A surface that carries several positive charges beside an exposed hydrophobic patch poses a double chemical problem. A binder has to pair with the charges, which are costly to take out of water, while also covering the greasy side chains next to them. Our site, on the copper chaperone CopZ from unclassified Chloroflexota, was of that kind: strands bearing arginine and lysine, a loop, and a short helix rich in leucine.

The target sequence was: MSATSPTEETVRFPVRGMTCGSCVNRIMRAVGRIDGVTKVRVDLVGETTTVRREPALVSNAVLAAAVAEAGYDADLDAAEVIARGVDRSLLDRILGRS

The binder was a nanobody of 122 residues, which began as: QVQLVESGGGLVQAGGSLRLSCAASGSVLDFDVMGWYRQAPGKQRELVAVINTEGITKYADSVEGRSTISSDNAKNTVYLQLSSLKPEDTAVYYCNAMEVYVGPGLDIEMYWGQGTQVTVSS

Computed backbone of the complex, before any changes:
């Protein structure tokens, strides 16, 4: 378990056209092959994809192109940067749920 | 893809000590929190100790003062040192790791090991 990477960021964006489990695999493969992408999560029910990437290597346009090549439509204009990191306050909140 | 493997469990006399280890393996390891939970027969799984990436720790009241959690981030390994062991500490000890994503709500991806048995004889 290491300190957070100062340059990596996690982005979440809507993806239209995902209707089945094979959509998940296609997007995961297409995005996961990009140099600078370290993790891909696809949420079929929520119709989103979450990507951990080095933004200097992987732009939103590169992500959108990869999803389009897989056959789906990524709305990177609606993308959000998702916070990582757990301080004492968040840790207490997480543990209260267990 | 991600695997957590516990070791160090076994049979020990009351008053003794054990050191549990949990090694993580996989293609991408980026956990925000790692730690240990335990489950005794007929009881619910309960927190033992957790540690975050900055070394901030939390312990269950039942083991505070008798346990130390630490991490070796270079090896993606977390350790739990248990001392002054009691028969009540008998349980299966599970390694846990969490990826925590903070957006409109909390989205937590949890990983669990298979567990290691700790048995404390009186």
């Amino acid at each position: 378990m290491s300190a957070t990477s100062p340059t990596e960021e996690t982005v979440r964006f809507p993806v239209r056209g995902m209707t089945c489990g094979s959509c998940v695999n296609r997007i995961m493969r297409a995005v996961g092959r990009i140099d600078g992408v370290t993790k891909v999560r696809v949420d079929l029910v929520g119709e989103t994809t979450t990507v951990r990437r080095e933004p200097a290597l992987v732009s939103n346009a590169v992500l959108a192109a990869a999803v389009a090549e897989a056959g789906y439509d990524a709305d990177l204009d609606a993308a959000e940067v998702i916070a990582r990191g757990v301080d004492r306050s968040l840790l207490d909140r997480i543990l209260g749920r267990s | 893809q991600v695997q957590l493997v516990e070791s160090g469990g076994g049979l020990v006399q009351a008053g003794g000590s054990l050191r549990l280890s949990c090694a993580a393996s996989g293609s991408v390891l980026d956990f925000d929190v790692m730690g240990w939970y335990r489950q005794a027969p007929g009881k619910q799984r309960e927190l033992v100790a957790v540690i975050n990436t900055e070394g901030i720790t939390k312990y269950a009241d039942s083991v505070e003062g008798r346990s130390t959690i630490s991490s070796d981030n270079a090896k993606n390994t977390v350790y739990l040192q248990l001392s002054s062991l009691k028969p009540e500490d008998t349980a299966v000890y599970y390694c846990n790791a969490m990826e925590v994503y903070v957006g409109p709500g909390l989205d937590i991806e949890m990983y669990w090991g298979q567990g290691t048995q700790v048995t404390v004889s009186s």

Every structure and outcome here was computed, and no affinity was measured. Numbering runs sequentially along each chain, without an antibody scheme.

In the starting model, acidic residues in the nanobody's CDR1 and CDR3 loops met the target's basic side chains, while CDR2 and other parts of CDR3 lay against the helix. A script made one replacement at a time in the best design so far, which I will call the template, and each mutant was compared with that template.

## Mutant 1: Y101L

We begin in CDR3 with Y101L. The tyrosine rested against the target's T10, R41, I82 and R84. The replacement appeared detrimental to predicted binding, so the tyrosine stayed. The leucine could not be placed reliably, which limits what I can say. A broad aromatic ring often lies well against arginines, and a smaller aliphatic side chain may have been a poor substitute.

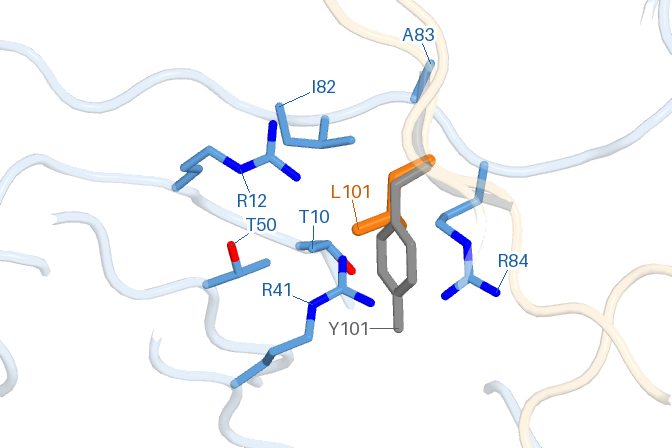
Y101L is shown with target residues including T10, R41, I82 and R84, with the old side chain gray, the new one orange and the target's residues blue. The close-ups each come from a single predicted structure, whose polar contacts are dashed; some don't hold up in repeat predictions, and the text doesn't count them.

## Mutant 2: I56V

In CDR2, I56V trimmed a carbon from an isoleucine that leaned on the target's R88. The computed binding outlook was likely neutral, and the template was unchanged. Valine still reached R88, suggesting that the extra carbon had contributed little.

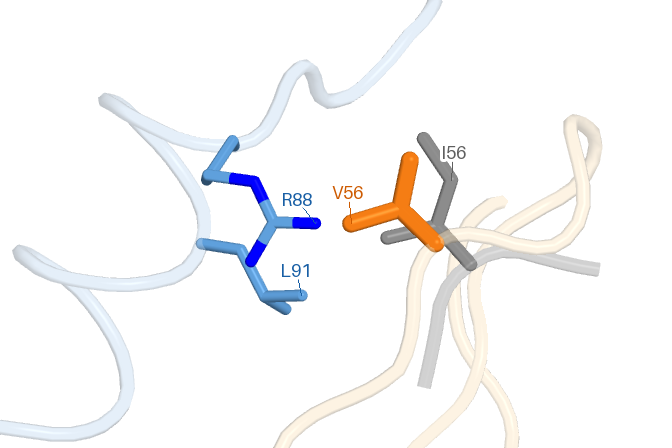
I56V is shown beside the target's R88 and L91.

## Mutant 3: D32E

D32E lengthened a CDR1 aspartate that formed a salt bridge with the target's R84 and touched V86. Applied to this binder, it yielded looser predicted binding and was dropped. Glutamate kept those interactions and also packed against R84, but the binder's Y101 lost contact with the target's T10. Perhaps accommodating the longer acid shifted the fit elsewhere.

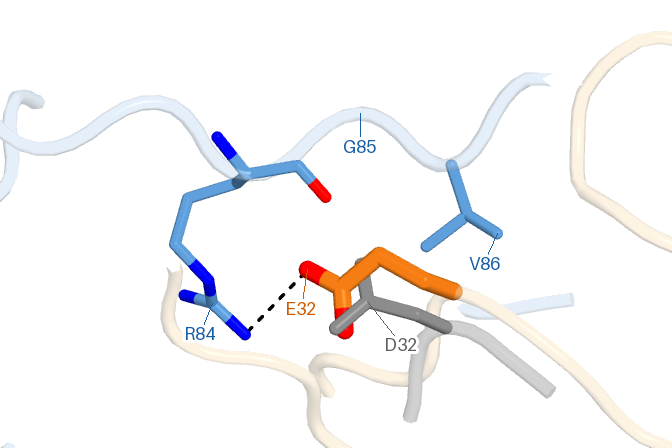
D32E is shown with the target's R84, G85 and V86.

## Mutant 4: K58F

K58F replaced a CDR2 lysine that paired with the target's D92 and lay against L91 and L95. It is worth a look because predicted binding hardly moved, and the lysine was retained. Phenylalanine touched only L95 and could form no salt bridge. That charge pair was probably worth little, or the ring's packing made up for it.

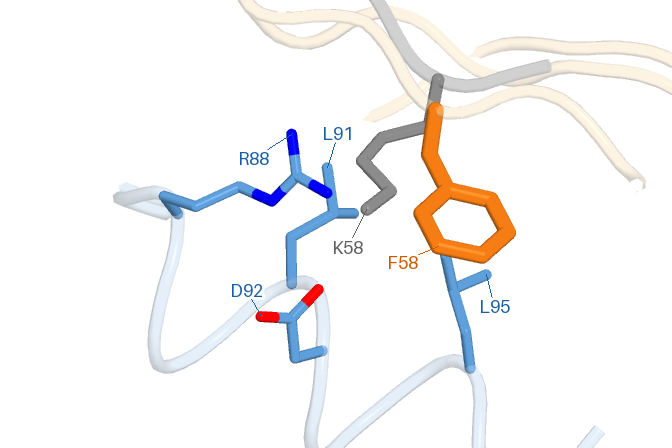
K58F is shown with the target's R88, L91, D92 and L95.

## Mutant 5: V102I

Back in CDR3, V102I enlarged a valine whose backbone hydrogen-bonded to the backbone of the target's A83. The replacement appeared beneficial to modelled binding, and this mutant became the template. Isoleucine preserved the hydrogen bond and added packing against the target's A83 and L90. The likely explanation is that its extra carbon reached hydrophobic surface that valine had left uncovered.

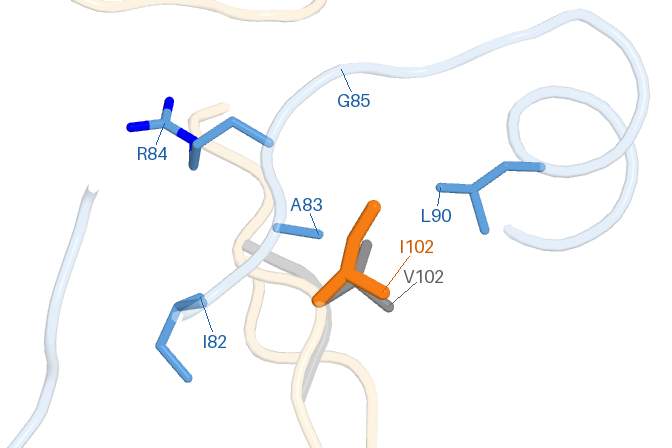
V102I is shown with the target's I82 through G85 and L90.

## Mutant 6: E99D

E99D shortened the CDR3 glutamate that formed a salt bridge with the target's K39. Here the predicted outlook was strongly negative, and glutamate stayed. Aspartate still paired with K39 and also engaged the target's R84. However, the binder's D30 lost its own bridge to R84 while gaining a backbone hydrogen bond to the target's R52, and the binder's L29 lost one to the target's S2. I would infer that moving the charge disturbed the surrounding polar network.

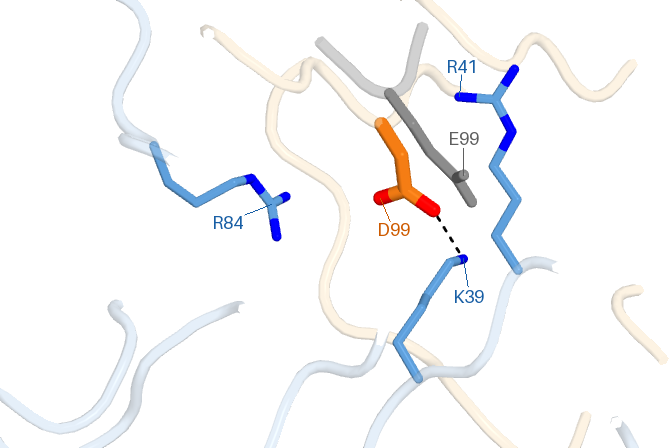
E99D is shown with the target's K39, R41 and R84.

## Mutant 7: L106G

L106G removed the CDR3 side chain that sat against the target's L90. It yielded a far looser binder in the prediction and was discarded. The model gave no trustworthy position for the glycine. Losing hydrophobic contact and making the loop more flexible are both plausible causes, and this mutant could not separate them.

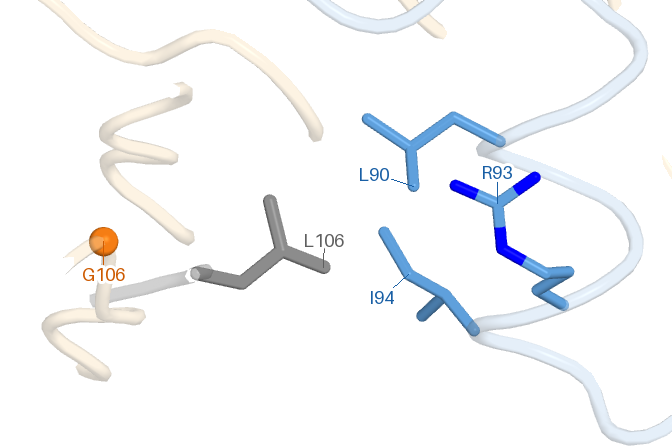
L106G is shown near the target's L90, R93 and I94.

## Mutant 8: I102T

I102T put a hydroxyl group where the template's isoleucine touched the target's A83 and L90 and shared a backbone hydrogen bond with A83. This one deserves attention because it severely impaired predicted binding, so isoleucine remained.

Threonine hydrogen-bonded to the A83 backbone and, through its own backbone, to the target's R12, but the packing was gone. The binder's D107 also came close to the target's D43, a like charge. The new polar contacts apparently could not repay those costs.

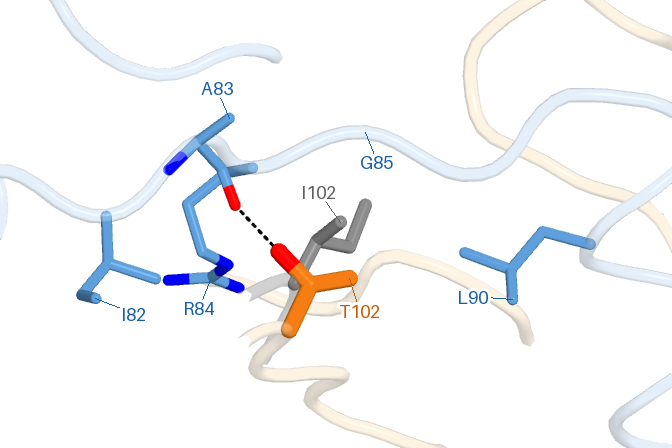
I102T is shown among target residues including A83, R84 and L90.

## Mutant 9: P104A

P104A replaced a CDR3 proline that only grazed the target's E80. It appeared favorable for computed binding and joined V102I in the template. The alanine made a backbone hydrogen bond to E80. Proline lacks an amide hydrogen and restricts the backbone, so alanine may have supplied a donor or let the loop settle closer to the target.

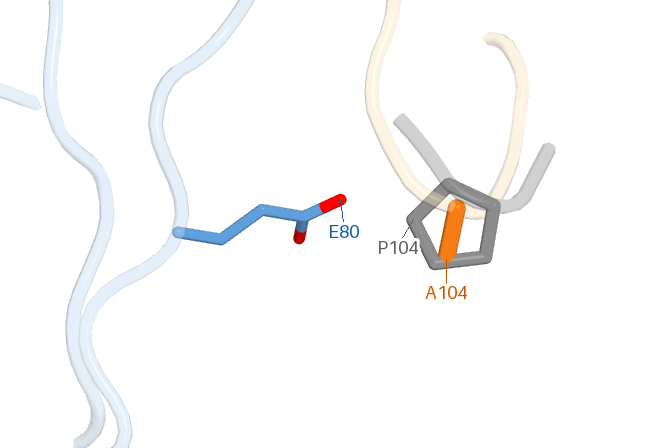
P104A is shown beside the target's E80.

## Mutant 10: D32R

D32R reversed a charge in CDR1. In this template, the aspartate paired with the target's R84, hydrogen-bonded to the G85 backbone and touched V86. The modelled outlook was very poor, and the replacement was rejected. The arginine's placement was too uncertain to interpret, but a long, positive side chain would be expected to repel R84. Together with D32E, this suggested that both charge and length mattered.

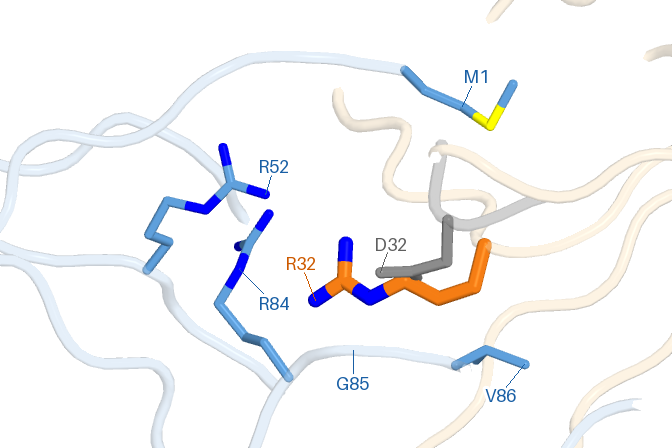
D32R is shown with the target's M1, R52, R84, G85 and V86.

## Mutant 11: I56V

I56V came up again, now with V102I and P104A in place and the isoleucine still against the target's R88. It yielded a binder predicted to be about equivalent to the template, and was not carried forward. Valine once more maintained the R88 contact, so either branched side chain seemed sufficient.

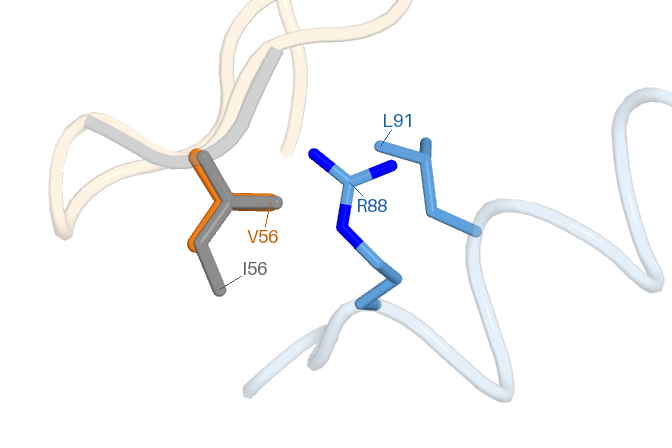
I56V is shown with R88 and L91 of the target.

## Mutant 12: I102L

I102L exchanged isoleucine for its isomer at the CDR3 position contacting the target's A83 and L90. It is instructive because it weakened predicted binding, and the template kept isoleucine. Leucine retained both the packing and the backbone hydrogen bond to A83, so the contacts do not explain the difference. Branching at the beta carbon may have steadied the loop, although valine and threonine showed that such branching alone was not enough.

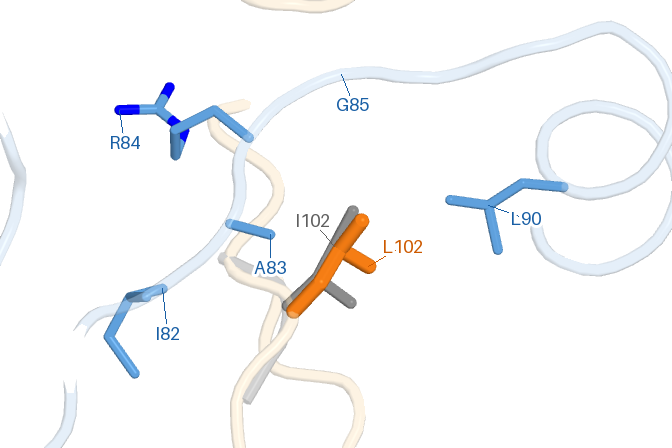
I102L is shown with the target's I82, A83, R84, G85 and L90.

## Mutant 13: E99D

E99D was repeated on the template containing P104A, where the glutamate still paired with the target's K39. It again appeared highly detrimental to predicted binding and was set aside. This time the aspartate had no dependable modelled position, but the same result in both backgrounds suggested that glutamate's reach mattered.

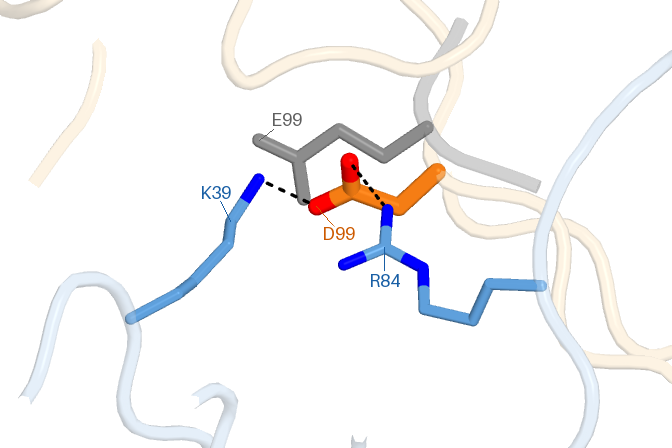
E99D is shown with the target's K39 and R84.

## Mutant 14: E99F

E99F swapped that same partner of the target's K39 for an uncharged ring. The computed outlook was sharply negative, leaving the template as it was. Phenylalanine lay against K39 without a salt bridge. Elsewhere, the binder's D32 and V100 lost hydrogen bonds to the target's G85 and R84, respectively, and the binder's Y101 parted from the target's T50. Taken with E99D, this pointed to a need for a precisely placed negative charge.

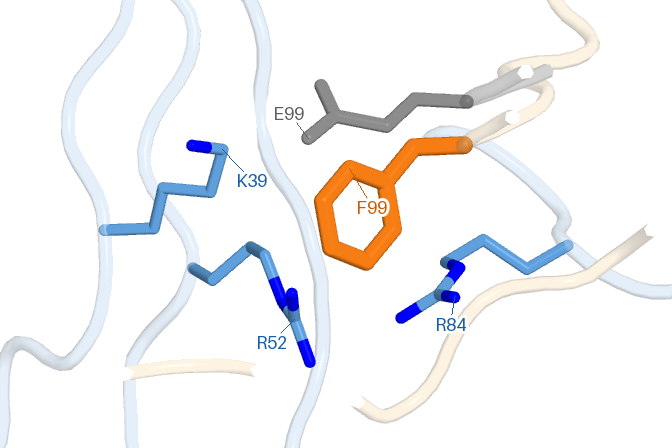
E99F is shown with the target's K39, R52 and R84.

## Mutant 15: K58H

K58H changed the CDR2 lysine, which in this template bridged to the target's D92 and touched L95. The resulting binder was predicted to be on a par with the template, so lysine stayed. Histidine gave up D92, kept L95, and both packed against and hydrogen-bonded to the target's R97. As with phenylalanine, different contacts seemed to serve about equally well.

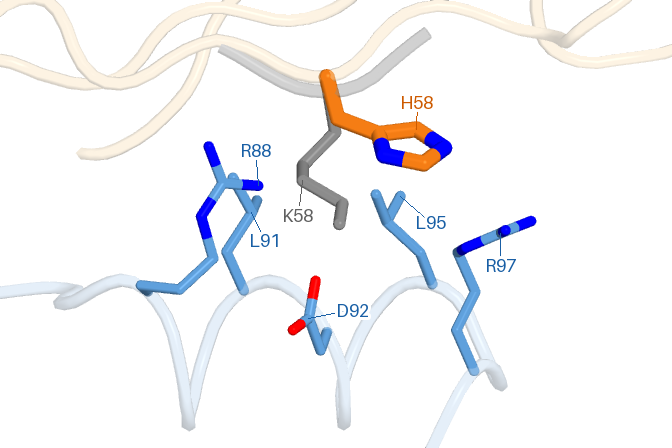
K58H is shown with target residues including D92, L95 and R97.

## Mutant 16: M98I

M98I introduced a branched side chain in place of a CDR3 methionine resting on the target's I94. It merits a look because it impaired modelled binding, and it was not adopted. Isoleucine also touched I94, so the contacts offer no explanation. Possibly the flexible, unbranched methionine fitted the space more easily.

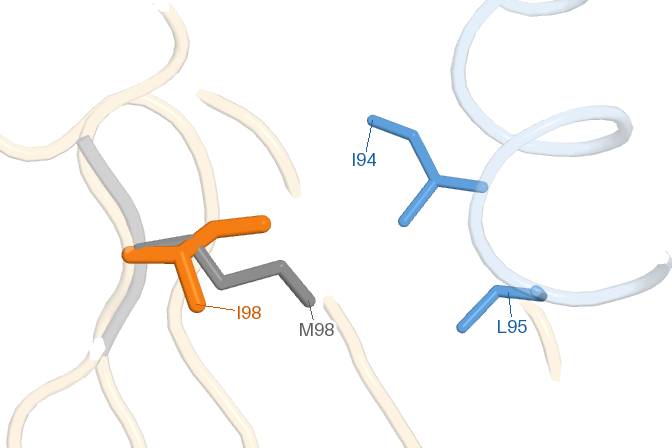
M98I is shown beside the target's I94 and L95.

## Mutant 17: F31Y

F31Y added a hydroxyl to a CDR1 phenylalanine that just brushed the target's M1 and S2. It appeared harmful to predicted binding, and phenylalanine was kept. Tyrosine packed against M1, but the binder's M34 lost its contact with that residue. The new interaction may have displaced a more useful one.

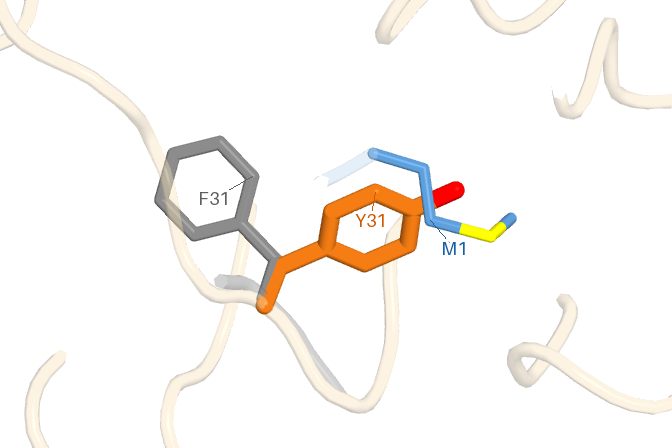
F31Y is shown next to the target's M1.

## The resulting design

The best design overall carried V102I and P104A, and its predicted binding was far better than that of the starting nanobody, with a confidently modelled interface. Each replacement had improved the prediction at its own step.

Its sequence was: QVQLVESGGGLVQAGGSLRLSCAASGSVLDFDVMGWYRQAPGKQRELVAVINTEGITKYADSVEGRSTISSDNAKNTVYLQLSSLKPEDTAVYYCNAMEVYIGAGLDIEMYWGQGTQVTVSS

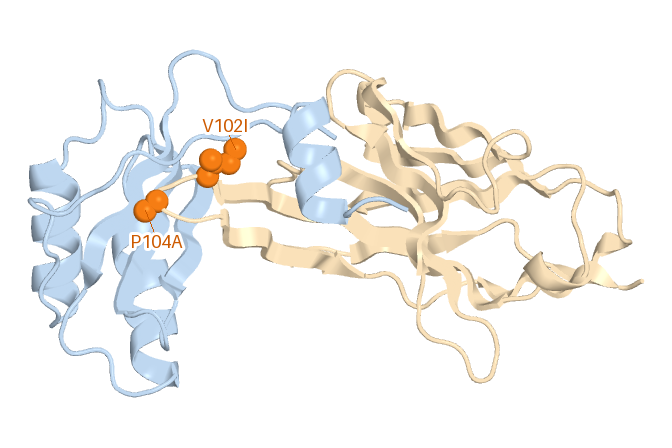
The whole final complex is shown with the target pale blue, the binder pale orange, and the side chains changed by V102I and P104A as orange spheres.

So what did this target want from a binder? Opposite its basic residues, the predictions favored acids of a particular length: glutamate at binder position 99 for the target's K39, and aspartate at 32 for its R84. They also preferred tyrosine to leucine at 101, against the target's R41 and R84. The binder's D30, D107 and E109 made further salt bridges, although none was tested by replacement.

Against the target's L90 and I94, the predictions favored hydrophobic side chains of a particular shape, with isoleucine at binder position 102, leucine at 106 and methionine at 98. At 104 they preferred alanine, whose backbone could bond to the target's E80, to proline. Binder positions 56 and 58 tolerated the alternatives tried without gaining from them.

The changes to avoid, according to these predictions, were resizing the acids at 32 and 99 or giving up their charge, stripping hydrophobic side chains from CDR3, and introducing a hydroxyl at 102 or 31. Even replacements that conserved charge or hydrophobicity often lost ground, so the modelled interface asked for the appropriate length and branching as well.